# Exploring a minibinder against a fungal glycogen-binding domain protein

The starting design was a helical minibinder of 94 residues, set against an AMP-activated protein kinase glycogen-binding domain-containing protein from Neocallimastigaceae. All structures here were computed, so read every effect on binding as a prediction rather than a measurement.

Target: MTKQQNKNLQPVLFRWKFGGKKVFLTGTFDNWQVSVPMMLDPEAPEEHIATLYLDRSKTHEFKFIVDGTWRLSADFETCDDHSGNFNNVLYPLPPQLLQHRFSHSKMNYAIPNRR

Starting binder: SETVAEQAKQHGLTIELLDRGYDALEKKGDSEEIKLAKKVIKALKEVLKEKDPKKQEEKSEEFKKEVAKAFPGLSTNQGLGALMYLISVYLENQ

The predicted pose of the binder on its target:
Amino acid sequence: MTKQQNKNLQPVLFRWKFGGKKVFLTGTFDNWQVSVPMMLDPEAPEEHIATLYLDRSKTHEFKFIVDGTWRLSADFETCDDHSGNFNNVLYPLPPQLLQHRFSHSKMNYAIPNRR
Amino acid sequence: SETVAEQAKQHGLTIELLDRGYDALEKKGDSEEIKLAKKVIKALKEVLKEKDPKKQEEKSEEFKKEVAKAFPGLSTNQGLGALMYLISVYLENQ
């Protein structure tokens, strides 16, 4: 039963490189609950990272909370959230990429959407 | 589509927590930020207390207006997250 769930579930590395001391990630995947802390990258000590396993057949919208301020990253695409506001976005992967599980070492960052 | 009351429940925003958050904010003063947050809390409590679906929808629209004032640039669901975060910060500092 559970082995057939989440076949499109893949690791996605989020990176925040624009400063701040305390950085969170939030989005559709945590129902905007501000529940994903980002940690300093030992390999890039001024940058914050988080890895999430996300269903890459779906669209994911998100924002960063940097020292309490809600921010967008210039490293990801943005979309209109239908309330006059913008979010960062990851669009679904093409089907041919969904058939292969990416190892974490091969995908160290979220794949940008080609809009 | 989910109602404001359902979304608030998913964020863990109960009337008891809203009351505690209101009191914590009130102790910190009258800044515009605090005044706006207190209005959001009051409007959300009115939604959560209302049992008549039509009246609840009307109160939800008033709540959305207060969220837009207090948390510009956020959707209603994001504003509920921002409110919960703000309450948590002020309660921790009591």

The binder leaned on two target tryptophans, W32 in a loop and W70 in a strand. From binder helix 5, Q78 packed against both and hydrogen-bonded to the target's N85 and N87. On the same helix, N77 met target N31 and W32, A82 rested on W70, and Y85 on V34.

In the preceding binder loop, L74 lay against W70 and the G73 backbone bonded to target N85. From helix 1, Q10 and H11 reached the target loop carrying N31 and Q33.

Each step made replacements in the parent, meaning the best design up to that point.

## Step 1: Q78F and Y85H

When Q78F and Y85H entered the parent, predicted binding weakened. The variant had no reliable pose. Phenylalanine might suit the target's tryptophans, but it cannot make glutamine's hydrogen bonds to target N85 and N87. Histidine also offered V34 a smaller, more polar ring.

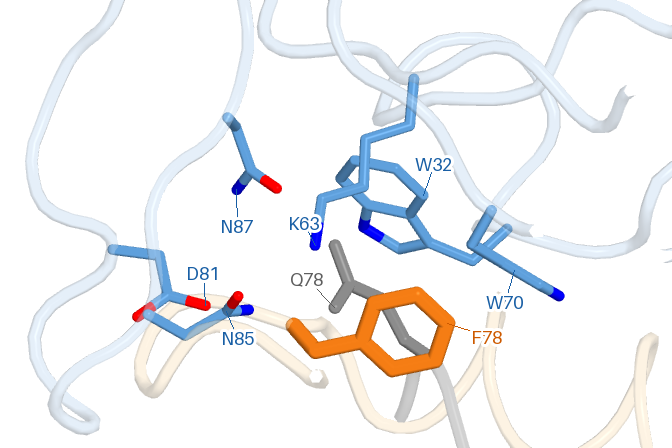
Q78F overlaid on the parent's pose near target W32, W70 and N87, with the old side chain gray, the new one orange and target residues blue. Dashes in these pictures mark polar contacts in a single prediction; a bond that most other predictions lack is treated as absent in the text.

## Step 2: S75K and A82L

In a word, the prediction for S75K with A82L was worse. The binder's S75 had only grazed target D81, S83 and N85, while A82 sat against W70. Both side chains grew, so crowding is plausible, though no dependable pose emerged to show it.

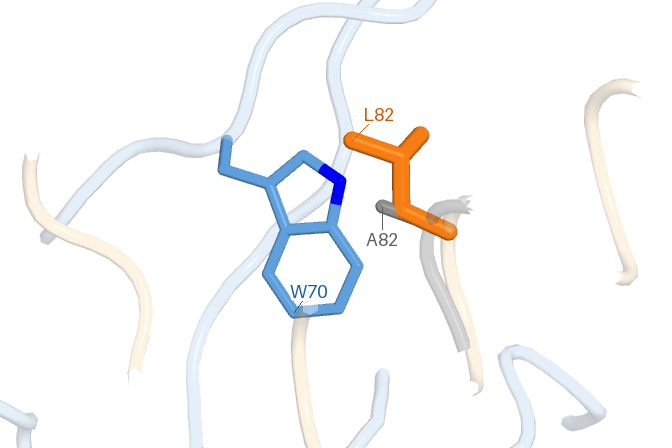
A82L overlaid on the parent's pose beside target W70.

## Step 3: L74M and A82K

For L74M with A82K, the predicted outcome was a loss of affinity. Both original residues had packed against target W70, and their successors could not be placed with confidence. Methionine kept a greasy character, but lysine brought length and charge where a methyl group had been.

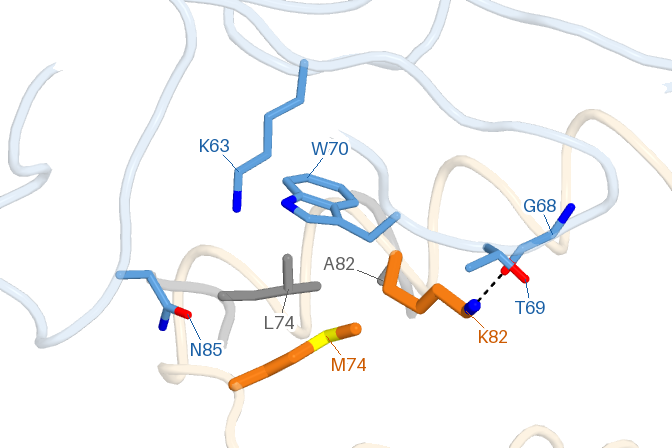
L74M and A82K with target K63, T69 and W70.

## Step 4: L74F, N77Q and G81L

With L74F, N77Q and G81L, the modelled hold on the target grew looser. The pose became uncertain. Lengthening N77 may have disturbed its bond to target N31, and leucine added bulk where the binder's G81 had skimmed W32 and V34.

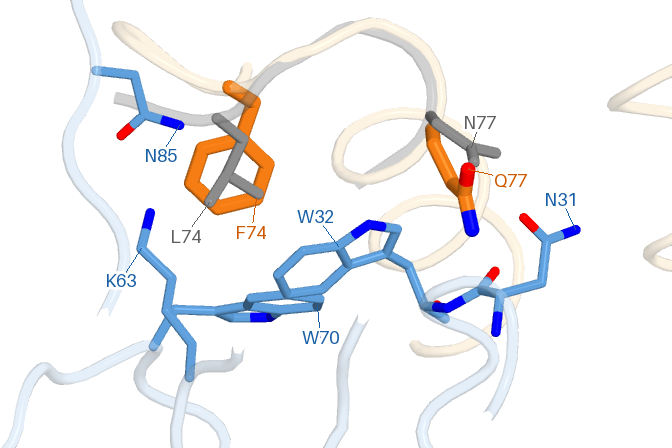
L74F and N77Q overlaid on the parent's pose near target N31, W32 and W70.

## Step 5: L74F, S75A and N77V

Introducing L74F, S75A and N77V weakened predicted binding. No convincing arrangement was found. Valine cannot form the side-chain hydrogen bond that asparagine could offer target N31, but the larger ring beside W70 or the lost serine hydroxyl might also have mattered.

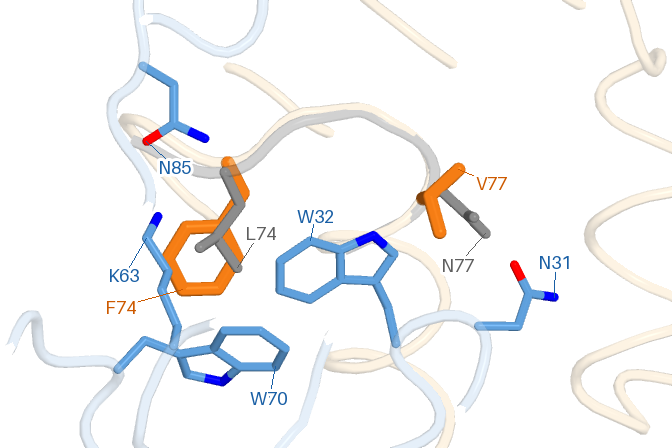
L74F and N77V overlaid on the parent's pose near target N31, W32 and W70.

## Step 6: L74E and Y85T

The one-word forecast for L74E with Y85T was worse. Glutamate put a charge where leucine had covered target W70, and threonine removed the ring that lay on V34. Without a trustworthy pose, the two effects could not be separated.

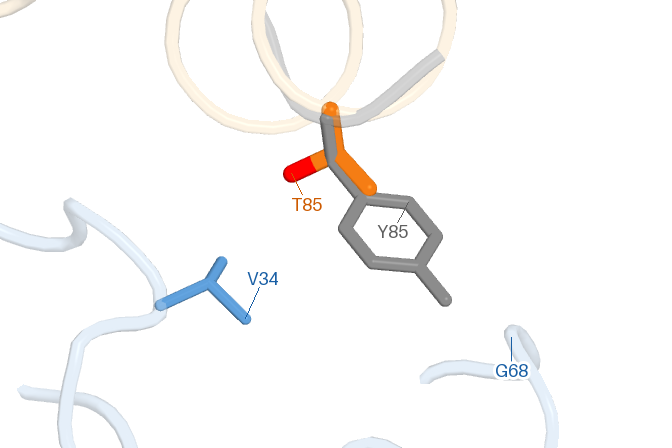
Y85T overlaid on the parent's pose near target V34 and G68.

## Step 7: G73V, L74Y and Q78E

G73V, L74Y and Q78E together brought a predicted drop in affinity. The docking was unresolved. Valine may have restricted the loop whose backbone bonded to target N85, and tyrosine added size beside W70. Glutamate kept Q78's shape but lost its ability to donate side-chain hydrogen bonds.

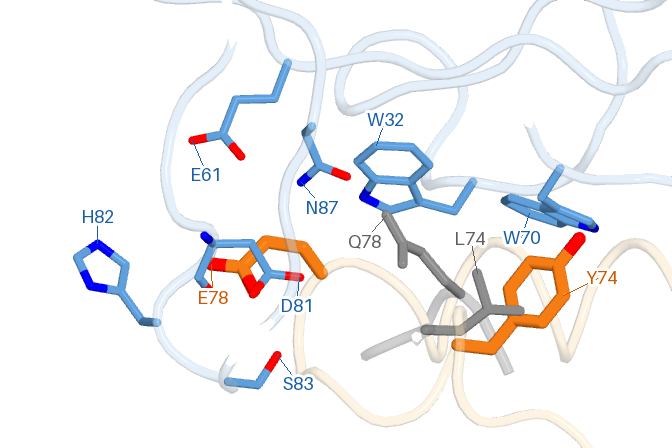
L74Y and Q78E overlaid on the parent's pose near target W32, W70 and N87.

## Step 8: N77H, G81F and A82F

After N77H, G81F and A82F, the binder's computed grip was looser. These replacements put rings along the face of helix 5 that met target N31, W32, V34 and W70. They may have held the helix away from the surface, although no firm pose confirmed this.

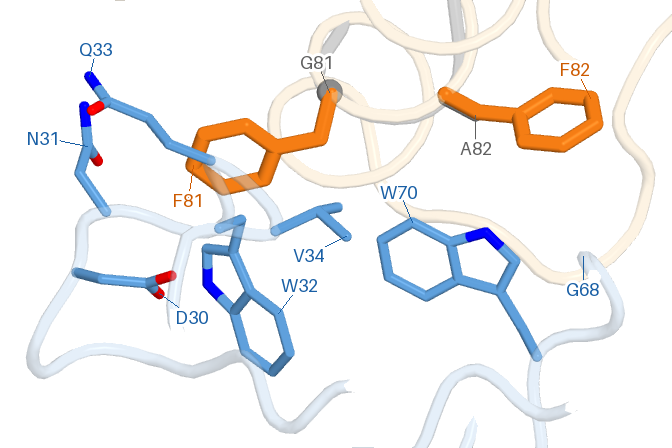
G81F and A82F overlaid on the parent's pose near target W32, V34 and W70.

## Step 9: G73F, Q78A and G81K

When the parent received G73F, Q78A and G81K, predicted binding fell. The binder found no settled position. Alanine was probably too short to span the target's tryptophans and lacked the amide that reached its asparagines, while both glycines gave way to large residues.

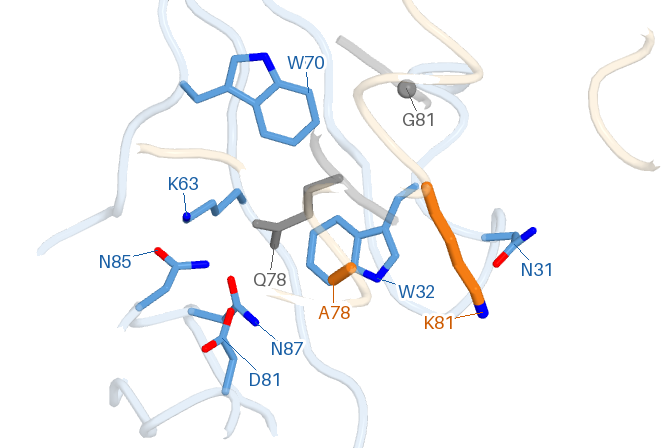
Q78A and G81K overlaid on the parent's pose near target W32, W70 and N87.

## Step 10: Q10M, L74M and S75L

Summed up in a word, Q10M, L74M and S75L were predicted to be worse. Methionine removed the Q10 amide near target N31, another methionine faced W70, and leucine approached a polar target patch of D81, S83 and N85. The pose was too uncertain to single out a cause, and the starting design remained the parent.

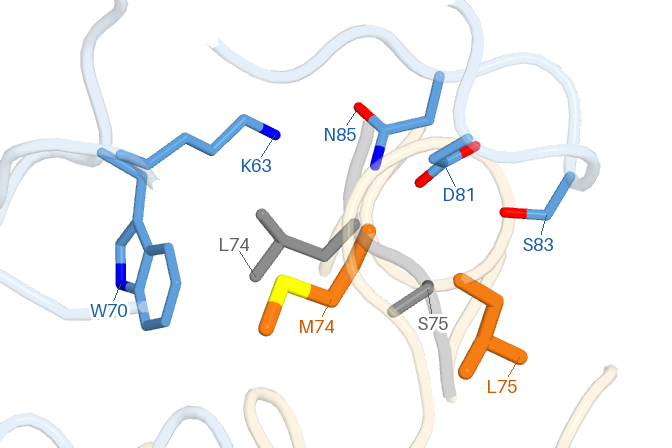
L74M and S75L overlaid on the parent's pose near target W70, D81, S83 and N85.

## Step 11: E2K, H11S and L74A

For E2K, H11S and L74A, the predicted result was a large gain in affinity, making this the new parent. Alanine still packed against target W70, and the binder's P72 now formed a backbone-to-backbone hydrogen bond with that residue. Binder S75 settled against target N85, and Q78 gained a bond to K63.

Meanwhile, S11 only brushed target Q33, Q10 lost its bonds to N31 and Q33, and N77 lost its bond to N31. Position 2 made no lasting contact before or after. My inference is that the smaller residue at 74 let the loop approach the target strand, though L74A was not tested alone.

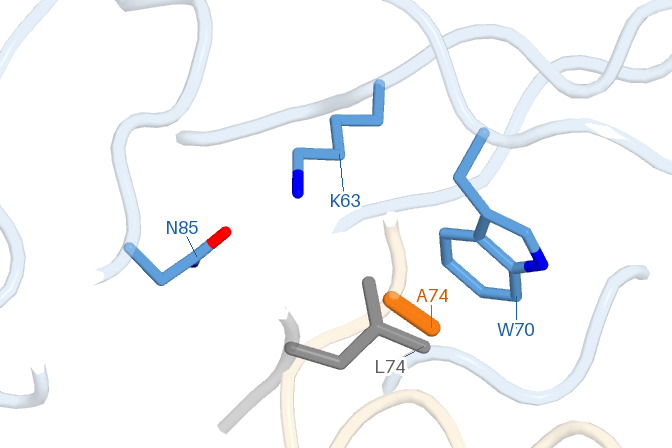
L74A with target K63, W70 and N85.

## Step 12: S11H and T76A

S11H with T76A tightened the modelled hold, and both were carried forward. The restored histidine packed against target N31 and hydrogen-bonded to Q33, with a backbone bond as well, where serine had hardly reached. That suggests the previous gain came despite H11S. Position 76 had no persistent target contact in either form, although alanine may have helped by favoring the helix.

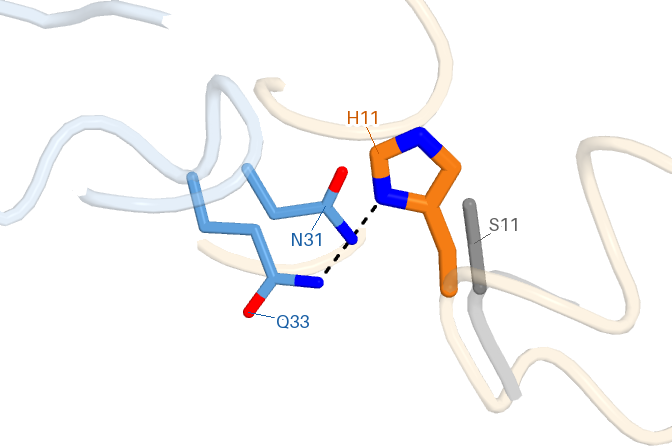
S11H with target N31 and Q33.

## Step 13: Q10E and G73N

Putting Q10E and G73N into the parent sharply weakened predicted binding. Position 10 stayed at the fringe of target N31. N73 kept the backbone bond to K63 that glycine had by then, and it also packed on W70 and bonded to its backbone.

However, the backbone bond between binder P72 and target W70 disappeared. The loop may need glycine's flexibility to make it, in which case the added contacts were a poor trade.

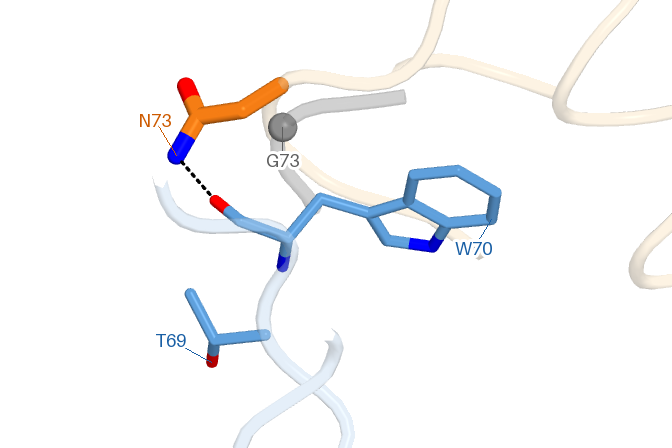
G73N with target T69 and W70.

## Step 14: Q10D and Y85T

In one word, Q10D with Y85T was predicted to be better, and the pair joined the parent. The binder's Y85 had lain on target F24 and V34, whereas threonine's hydroxyl bonded to the backbone of Q33. Binder M84 lost its packing on Q33, and D10, like Q10, scarcely met N31.

The new hydrogen bond is a plausible source of the gain. Y85T had also appeared in the weaker step 6 design, so its value may depend on its neighbors, or L74E may have masked it.

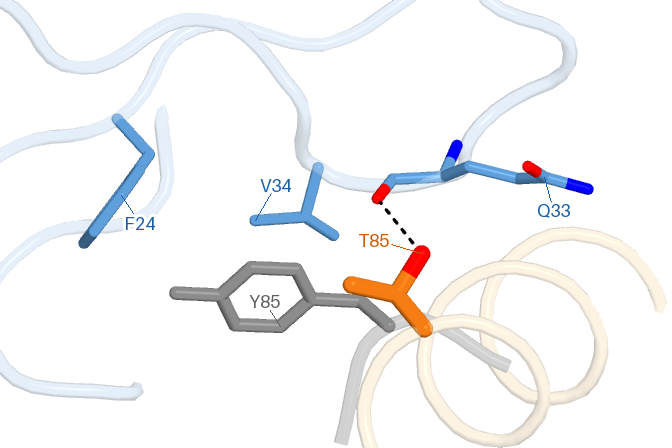
Y85T with target F24, Q33 and V34.

## Step 15: A74L and A82Q

The predicted outcome of A74L with A82Q was a steep loss of affinity. No credible pose remained. A74 had packed on target W70, and A82 had lightly touched W32, V34 and W70. Enlarging both may have prevented the close approach, consistent with earlier results at these positions.

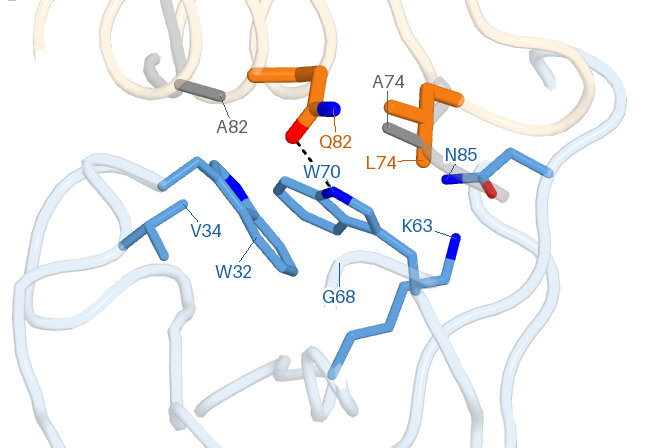
A82Q and A74L with target W32, V34 and W70.

## Step 16: Q78F and G81A

With Q78F and G81A, the computed grip became far looser. The binder's placement was again unclear. Q78 had packed among target W32, K63 and W70 while bonding to K63 and N87, a polar role phenylalanine cannot fill. Alanine also added a methyl group near target N31, W32 and Q33.

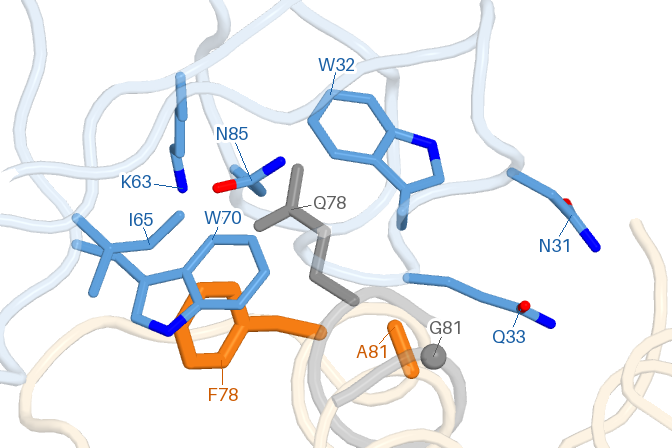
Q78F and G81A overlaid on the parent's pose near target W32, K63 and W70.

## The resulting design

The best design came from step 14 and carried E2K, Q10D, L74A, T76A and Y85T. It had a confidently modelled interface and was predicted to bind far better than the start.

Final binder: SKTVAEQAKDHGLTIELLDRGYDALEKKGDSEEIKLAKKVIKALKEVLKEKDPKKQEEKSEEFKKEVAKAFPGASANQGLGALMTLISVYLENQ

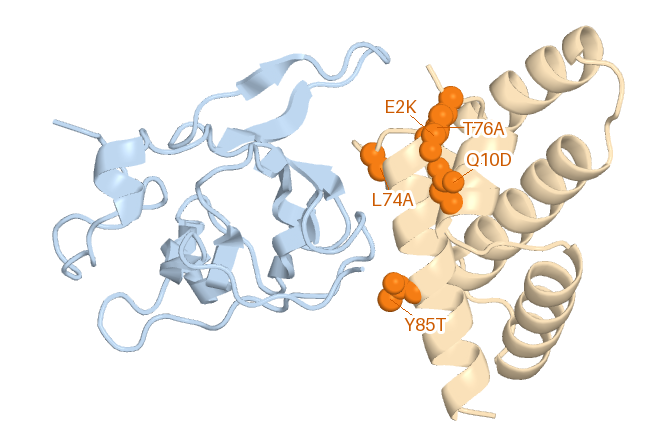
The final complex, with the target pale blue, the binder pale orange and side chains that differ from the start as orange spheres.

## What this target wants

The predictions favor glutamine at binder position 78, packing between target W32 and W70 and hydrogen-bonding to K63 and N87. They also favor a compact binder loop: P72 and G73 bonding through their backbones to W70 and K63, a small A74 on W70, and S75 against target N85. At the target's other loop, they favor binder H11 beside N31 and, in this setting, T85 bonding to the Q33 backbone.

They disfavor replacing the binder's Q78 or N77, enlarging G73, G81 or A82, and putting bulk at 74 or 75. Because replacements always came in groups, these preferences are inferences, but together they point to small side chains and well-placed hydrogen bonds around the target's tryptophans.